The ribosomal protein uS9 presents a binder with a chemically mixed surface. Nonpolar side chains on its helices lie among arginines, lysines and an aspartate, so a partner must cover the greasy patches without leaving nearby polar groups unsatisfied.

Target sequence: MNTISGRRKEATAVVRLTKGTGVVTVNKKSIDEYFGRDVAKMIVRQPLVLTKNAEAYDVDAKVQGGGSFGQAGAIRLAISKALLEENPELRAELKKAGYLTRDSRVKERKKVGLKKARKSPQFSKR

The starting design is a helical minibinder of 86 residues, facing the site mainly with its third and fourth helices.

Starting sequence: QEESDQELIRRFIRRVIREMLEHGGRRSREEFRELVRRQFEETRAQLSSDDDELEEELELARETIFTMVREGNEHAYDFLRLFLAQ

Backbone model:
Amino acid sequence: MNTISGRRKEATAVVRLTKGTGVVTVNKKSIDEYFGRDVAKMIVRQPLVLTKNAEAYDVDAKVQGGGSFGQAGAIRLAISKALLEENPELRAELKKAGYLTRDSRVKERKKVGLKKARKSPQFSKR
Amino acid sequence: QEESDQELIRRFIRRVIREMLEHGGRRSREEFRELVRRQFEETRAQLSSDDDELEEELELARETIFTMVREGNEHAYDFLRLFLAQ
Repeated sequence: MNTISGRRKEATAVVRLTKGTGVVTVNKKSIDEYFGRDVAKMIVRQPLVLTKNAEAYDVDAKVQGGGSFGQAGAIRLAISKALLEENPELRAELKKAGYLTRDSRVKERKKVGLKKARKSPQFSKR
Repeated sequence: QEESDQELIRRFIRRVIREMLEHGGRRSREEFRELVRRQFEETRAQLSSDDDELEEELELARETIFTMVREGNEHAYDFLRLFLAQ
């Protein structure tokens, strides 16, 4: 019954954790049916794996807005906040991993300043 | 049989995870980034489209795997091994 929200870009998510066996449901579908992309599924599961809770809770998520990766990030944030509600001792772990912020790229931007962090050879469109 | 750009991305992800699990505990951050950059360029050259979403997915895959490895958490490594078993 306790629901926790998370936001990422244009996506919003509401999740409910209940003690269970690790079943993740998104918008009434299994995570595999809802997310066709492996990275989105990985993102959603990260906080549960990090905290050794991947088989301890079932996740019921409802999500709307944004694209697939924004939705996955919103769910990850909401799960992380819900885990923190269940066990406050997880805060340091979740914060160190960056799962408690809506913008996990803060550290990557330290070198951006004004120069080219914009992708030279790494994922250039070219 | 309808091998897609998504399947190429999946192969990239699996390859990076495998390399990390075999050698990652001994790689510096810079060595890991170079490994991933090389694999990433190889995958990008094989993509049939230059859809921005596909490029975002490859970049997120790199960041996600790197974050899990940087944590040095055995549970994260176990999760990555399970991903490879699919």

All structures here, and all verdicts on whether an edit strengthens, weakens or maintains binding, come from computation rather than measurement. Each candidate is built from and compared with the incumbent, the best design so far. Edited positions always belong to the binder.

## Candidate 1

With R to Y at position 44, E to I at position 57 and A to R at position 76, predicted affinity decreases sharply. No reliable complex emerges. Binder E57 had lain against target R37, V39 and F69, forming a salt bridge with R37. Isoleucine cannot pair with that charge, a plausible cause, although the other edits may contribute.

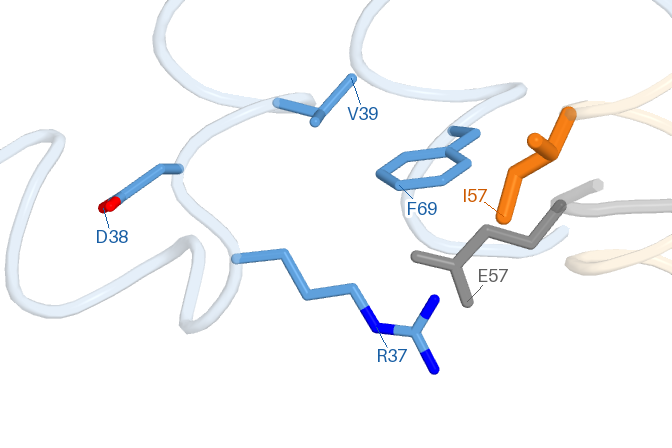
E to I at position 57 beside target R37, D38, V39 and F69, with the old side chain gray, the new one orange and target residues blue. Throughout, dashed lines are the polar contacts of just the one model drawn; the description keeps to bonds found in a majority of the models.

## Candidate 2

Changing F to N at position 40 and E to K at position 53 greatly decreases predicted affinity. The binder's placement becomes uncertain. Lysine puts a positive charge where binder E53 paired with target R37. Binder F40 had no lasting target contact, but losing its ring could unsettle the fold.

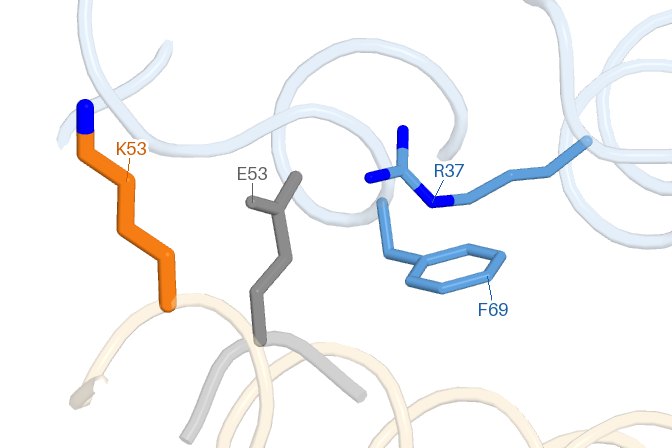
E to K at position 53, with target R37 and F69.

## Candidate 3

The edits D to P at position 52 and F to W at position 79 bring a large increase in predicted affinity. The larger ring keeps phenylalanine's contacts with target M42, R45 and V49 and adds Q46, while position 52 stays off the interface. The binder shifts: its I13 reaches target M42, its H75 meets target L50 and its E71 hydrogen-bonds to target Y99, though its N73 releases the target L50 backbone. Broader packing may explain the gain, but proline could also help by stiffening the start of the third helix. Both edits are carried forward.

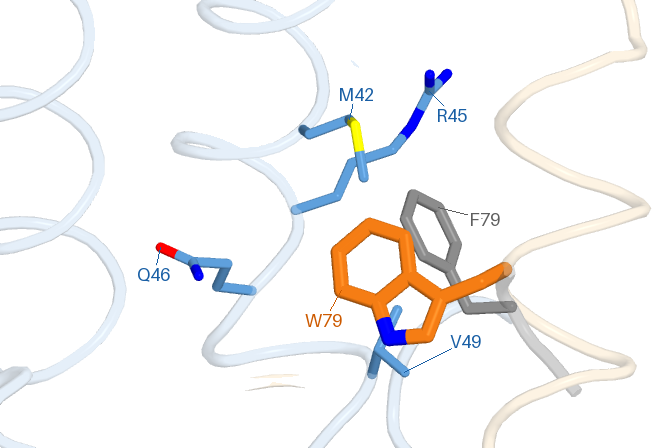
F to W at position 79, with target M42, R45, Q46 and V49.

## Candidate 4

Combining E to Q at position 56, E to S at position 63 and D to E at position 78 decreases predicted affinity steeply. No dependable pose is found. Binder E56 had rested on target F69, D78 only grazed target V49, and E63 had no persistent contact. These modest interactions do not explain so large a loss.

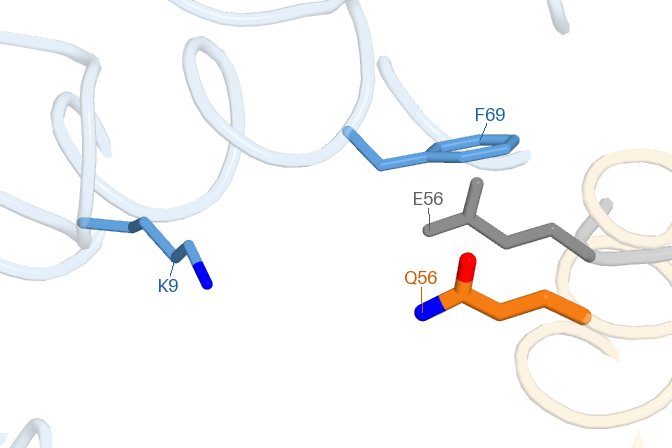
E to Q at position 56, with target K9 and F69.

## Candidate 5

For W to Y at position 79 with R to Y at position 81, the decrease in predicted affinity is large. The pose moves, and tyrosine 79 retains only target V49, giving up M42, R45 and Q46. Its hydroxyl may suit this largely nonpolar patch poorly. The other edit removes binder R81's salt bridge with target E55, so either could be responsible.

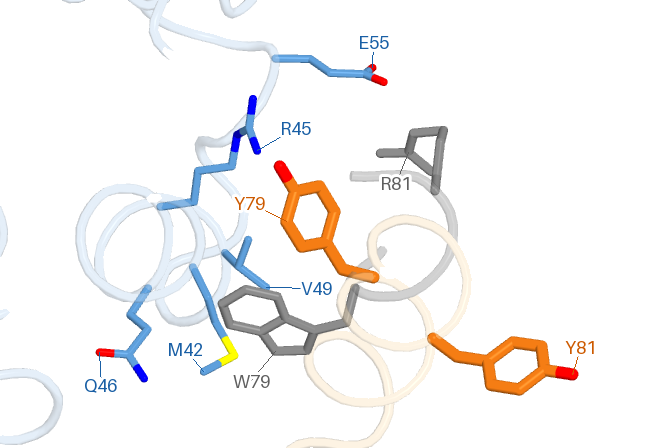
W to Y at position 79 and R to Y at position 81, with target M42, R45, Q46, V49 and E55.

## Candidate 6

After E to D at position 57 and Q to H at position 86, predicted affinity decreases heavily. The complex cannot be modelled with confidence. Aspartate keeps the charge but is a methylene shorter, suggesting that reach matters beside target R37. However, binder Q86, which hydrogen-bonded to target D32, is also replaced.

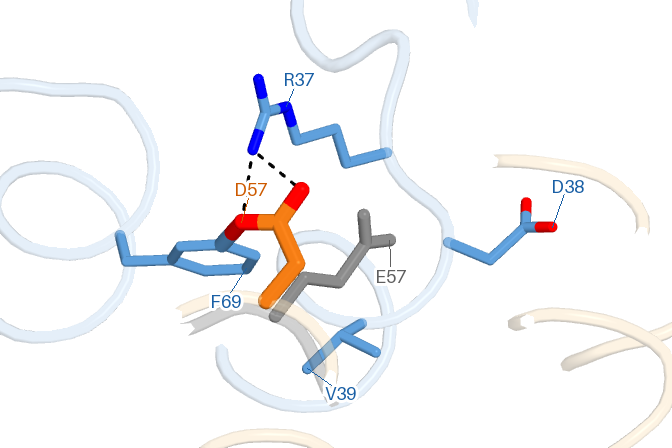
E to D at position 57, with target R37, D38, V39 and F69.

## Candidate 7

Together, Q to E at position 6, L to M at position 47 and W to M at position 79 decrease predicted affinity. Binder E6 gains a salt bridge with target R37, and position 47 remains out of contact. In the shifted pose, binder M79 touches target R45 and V49 but not M42 or Q46, and binder I13 also leaves target M42. Lost packing may outweigh the new charge pair, though no edit is tested separately.

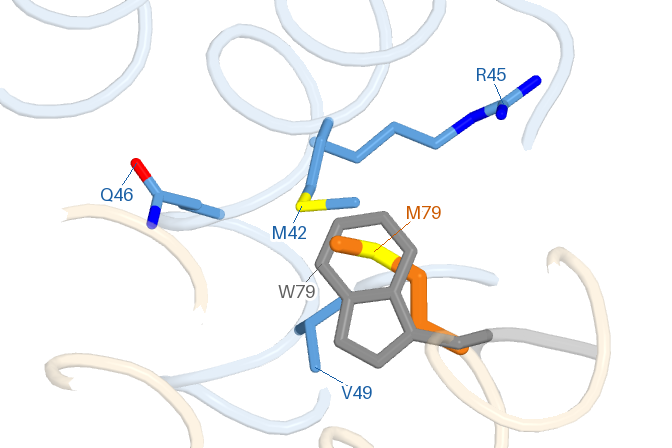
W to M at position 79, with target M42, R45, Q46 and V49.

## Candidate 8

Changing H to Y at position 75 leaves predicted affinity essentially unchanged. Tyrosine keeps target V49 and K52, exchanges L50 for A54, and moves the backbone hydrogen bond from V49 to A54. As the binder shifts, its E71 trades a hydrogen bond to target Y99 for a salt bridge with target K96. Gains and losses seem to cancel, and the incumbent stays.

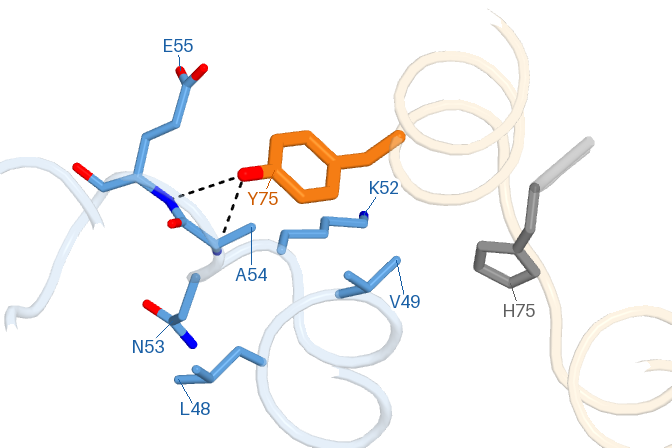
H to Y at position 75, the old binder laid onto the new pose, with target L48, V49, K52, N53, A54 and E55.

## Candidate 9

With V to T at position 16, T to M at position 64 and E to V at position 71, predicted affinity increases. The longer methionine extends from target M42 to Q46. Valine gives up the hydrogen bond to target Y99 but packs against K96 and A97 as well as L50, while position 16 stays clear of the target. Binder E57 also gains hydrogen bonds to the backbone of target D38 and V39. Better nonpolar coverage and firmer anchoring probably both contribute, and all three edits enter the incumbent.

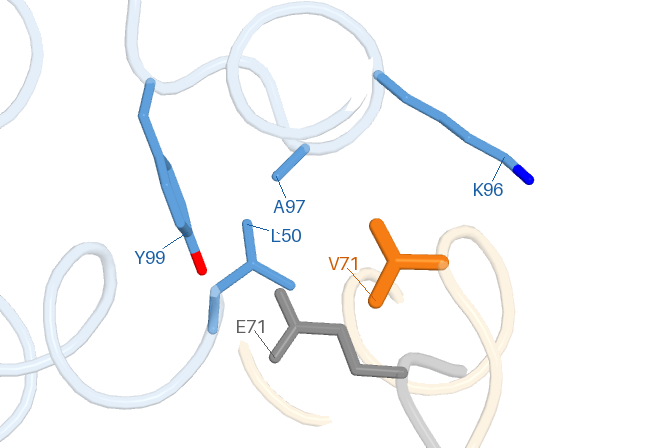
E to V at position 71, with target L50, K96, A97 and Y99.

## Candidate 10

Pairing E to V at position 57 with L to Y at position 60 produces a large decrease in predicted affinity. No credible pose remains. Valine can supply neither the salt bridge nor the side-chain hydrogen bonds of binder E57, and tyrosine may crowd target I43 and F69, where leucine had fitted.

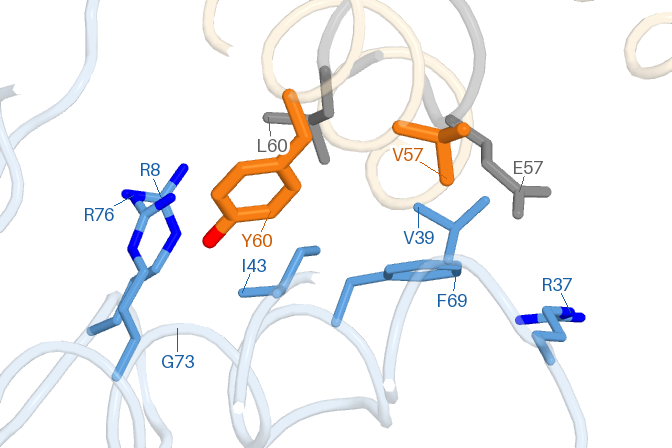
L to Y at position 60 and E to V at position 57, with target R8, R37, V39, I43, F69, G73 and R76.

## Candidate 11

The single edit A to I at position 61 decreases predicted affinity substantially. Isoleucine presses against target V39, which alanine only brushed, yet binder E57 loses its hydrogen bonds to the backbone of target D38 and V39. Extra bulk one helical turn away probably holds the glutamate off its partners.

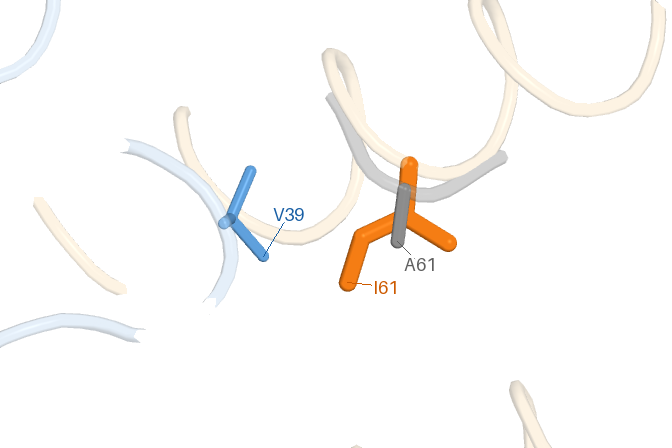
A to I at position 61, with target V39.

## Candidate 12

Under E to M at position 56 and E to K at position 63, predicted affinity holds about level. Methionine lies on target F69 as glutamate did, and position 63 loses only a glancing touch with target V106. Neither acid appears essential in this setting, and the incumbent is retained.

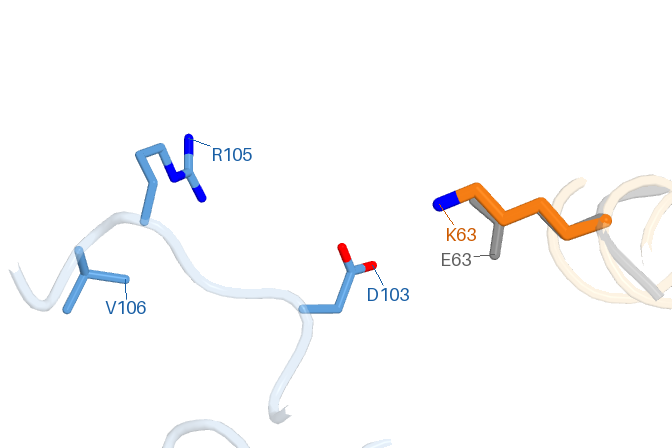
E to K at position 63, with target D103, R105 and V106.

## Candidate 13

On its own, E to L at position 57 decreases predicted affinity drastically. The binder has no well-defined placement. Leucine could in principle cover target V39 and F69, but it cannot pair with R37 or accept backbone hydrogen bonds. This isolated edit points to the carboxylate as the critical feature.

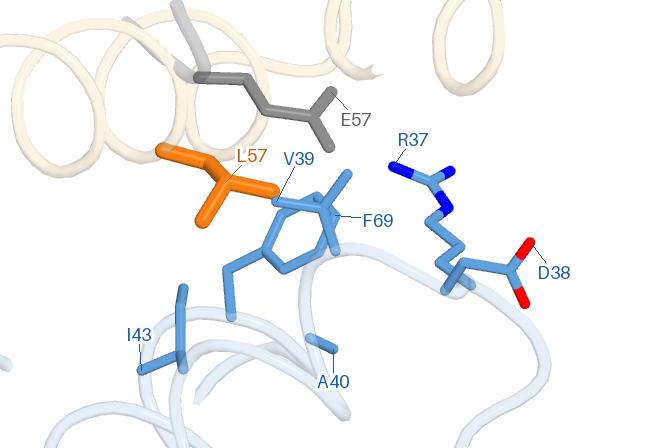
E to L at position 57, with target R37, D38, V39, A40, I43 and F69.

## Candidate 14

Introducing L to F at position 54, E to R at position 57 and R to K at position 70 causes a steep decrease in predicted affinity. The pose is again unresolved. Arginine at position 57 would face the like charge of target R37, which may suffice as an explanation. Binder L54 scarcely met that residue, whereas binder R70 had hydrogen-bonded to the backbone of target K96 and A97.

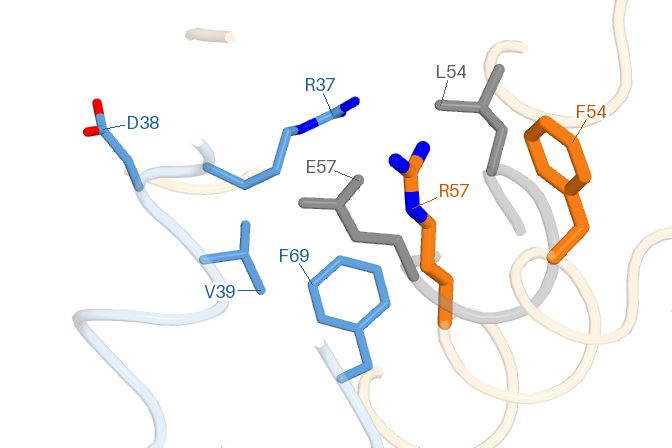
E to R at position 57 and L to F at position 54, with target R37, D38, V39 and F69.

## Candidate 15

Made alone, W to M at position 79 greatly increases predicted affinity. Methionine keeps target M42, Q46 and V49 and releases R45. Binder H75 leaves target K52, packs against V49 and hydrogen-bonds to Y99, while binder E56 gains a salt bridge with target K9. Binder V71 loses target L50 and K96. A flexible side chain may let the helices settle better, and the edit is kept. Candidate 7 made the same edit with different companions and before position 64 became methionine, so context appears to matter.

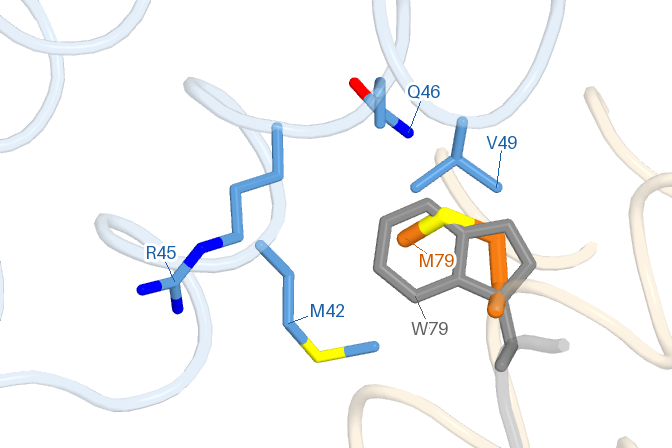
W to M at position 79, with target M42, R45, Q46 and V49.

## Candidate 16

When E to W at position 57 accompanies R to L at position 70 and H to Y at position 75, predicted affinity decreases severely. No trustworthy complex results. Tryptophan removes the carboxylate beside target R37, and leucine cannot reproduce the arginine's hydrogen bonds to target K96 and A97. Tyrosine 75 was tolerated earlier, making it the weakest suspect.

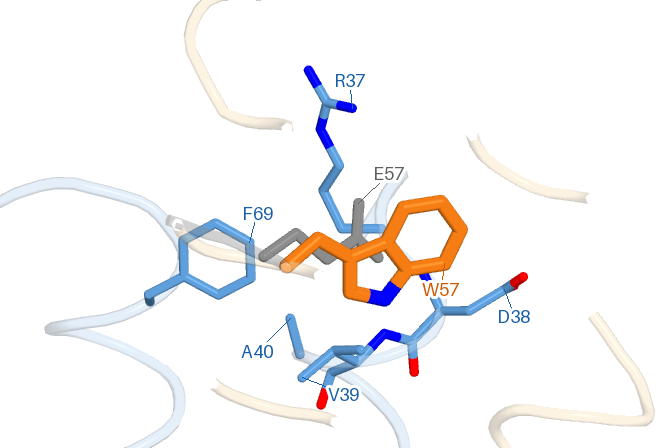
E to W at position 57, the variant laid onto the earlier pose, with target R37, D38, V39, A40 and F69.

## Candidate 17

With D to Y at position 51, T to M at position 67 and F to H at position 83, predicted affinity decreases markedly. Methionine keeps target Y99 but swaps A97 for R76, and histidine touches target D38 as well as M42. Target R37 loses its salt bridges with binder positions 51 and 57, gaining one with binder E2. Disruption around that arginine is a likely, though unisolated, cause.

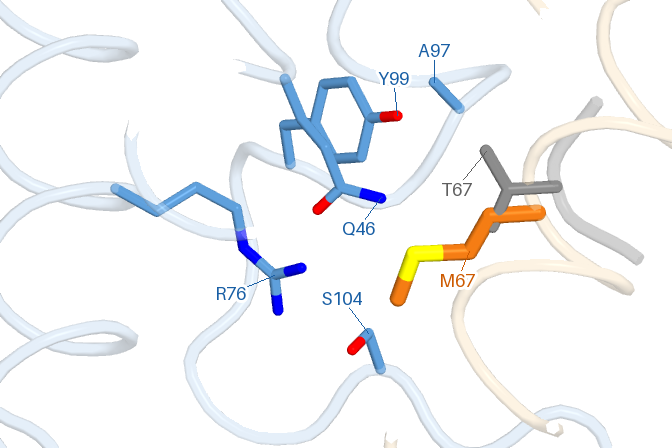
T to M at position 67, with target Q46, R76, A97, Y99 and S104.

## Candidate 18

The edits E to K at position 57 and L to P at position 82 give a large decrease in predicted affinity. No convincing pose is obtained. Lysine reverses the charge facing target R37, and proline probably distorts the fourth helix where leucine had rested on target R45.

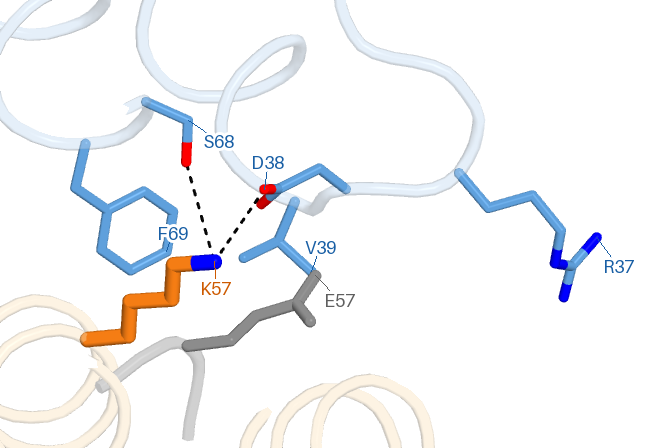
E to K at position 57, with target R37, D38, V39, S68 and F69.

## The resulting design

Candidate 15 is the best overall, with a confidently modelled interface and a predicted affinity far above that of the start. It carries T16, P52, M64, V71 and M79.

Final sequence: QEESDQELIRRFIRRTIREMLEHGGRRSREEFRELVRRQFEETRAQLSSDDPELEEELELAREMIFTMVRVGNEHAYDMLRLFLAQ

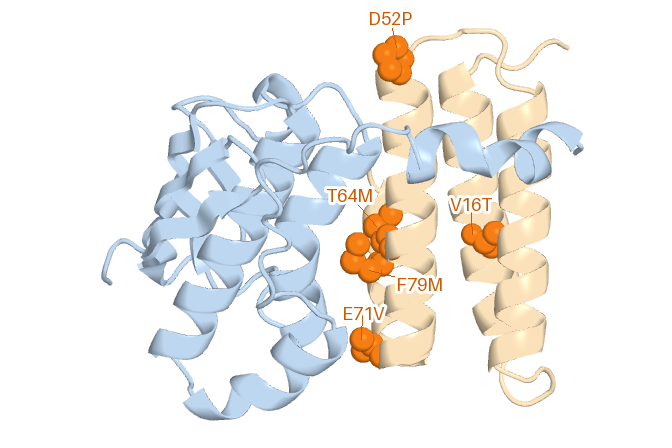
The final complex, with the target pale blue, the binder pale orange and side chains that differ from the start as orange spheres.

The predictions favor glutamate at binder position 57 above all, where it pairs with target R37 and hydrogen-bonds to the backbone of D38 and V39. Every candidate replacing it fares far worse, though only leucine is tested alone. Binder D51 and E53 also pair with that arginine, and a small residue at position 61 appears to leave the anchor room.

Beside it, the models favor nonpolar packing: binder L60 on target I43 and F69, and flexible methionines at positions 64 and 79 over target M42 and Q46, the latter also reaching V49. At the edge, binder R70 bonds to the backbone of target K96 and A97, while position 75 accepts histidine or tyrosine. The predictions argue against positive charge facing target R37, bulk at binder position 61, and any added contact that costs E57 its polar partners.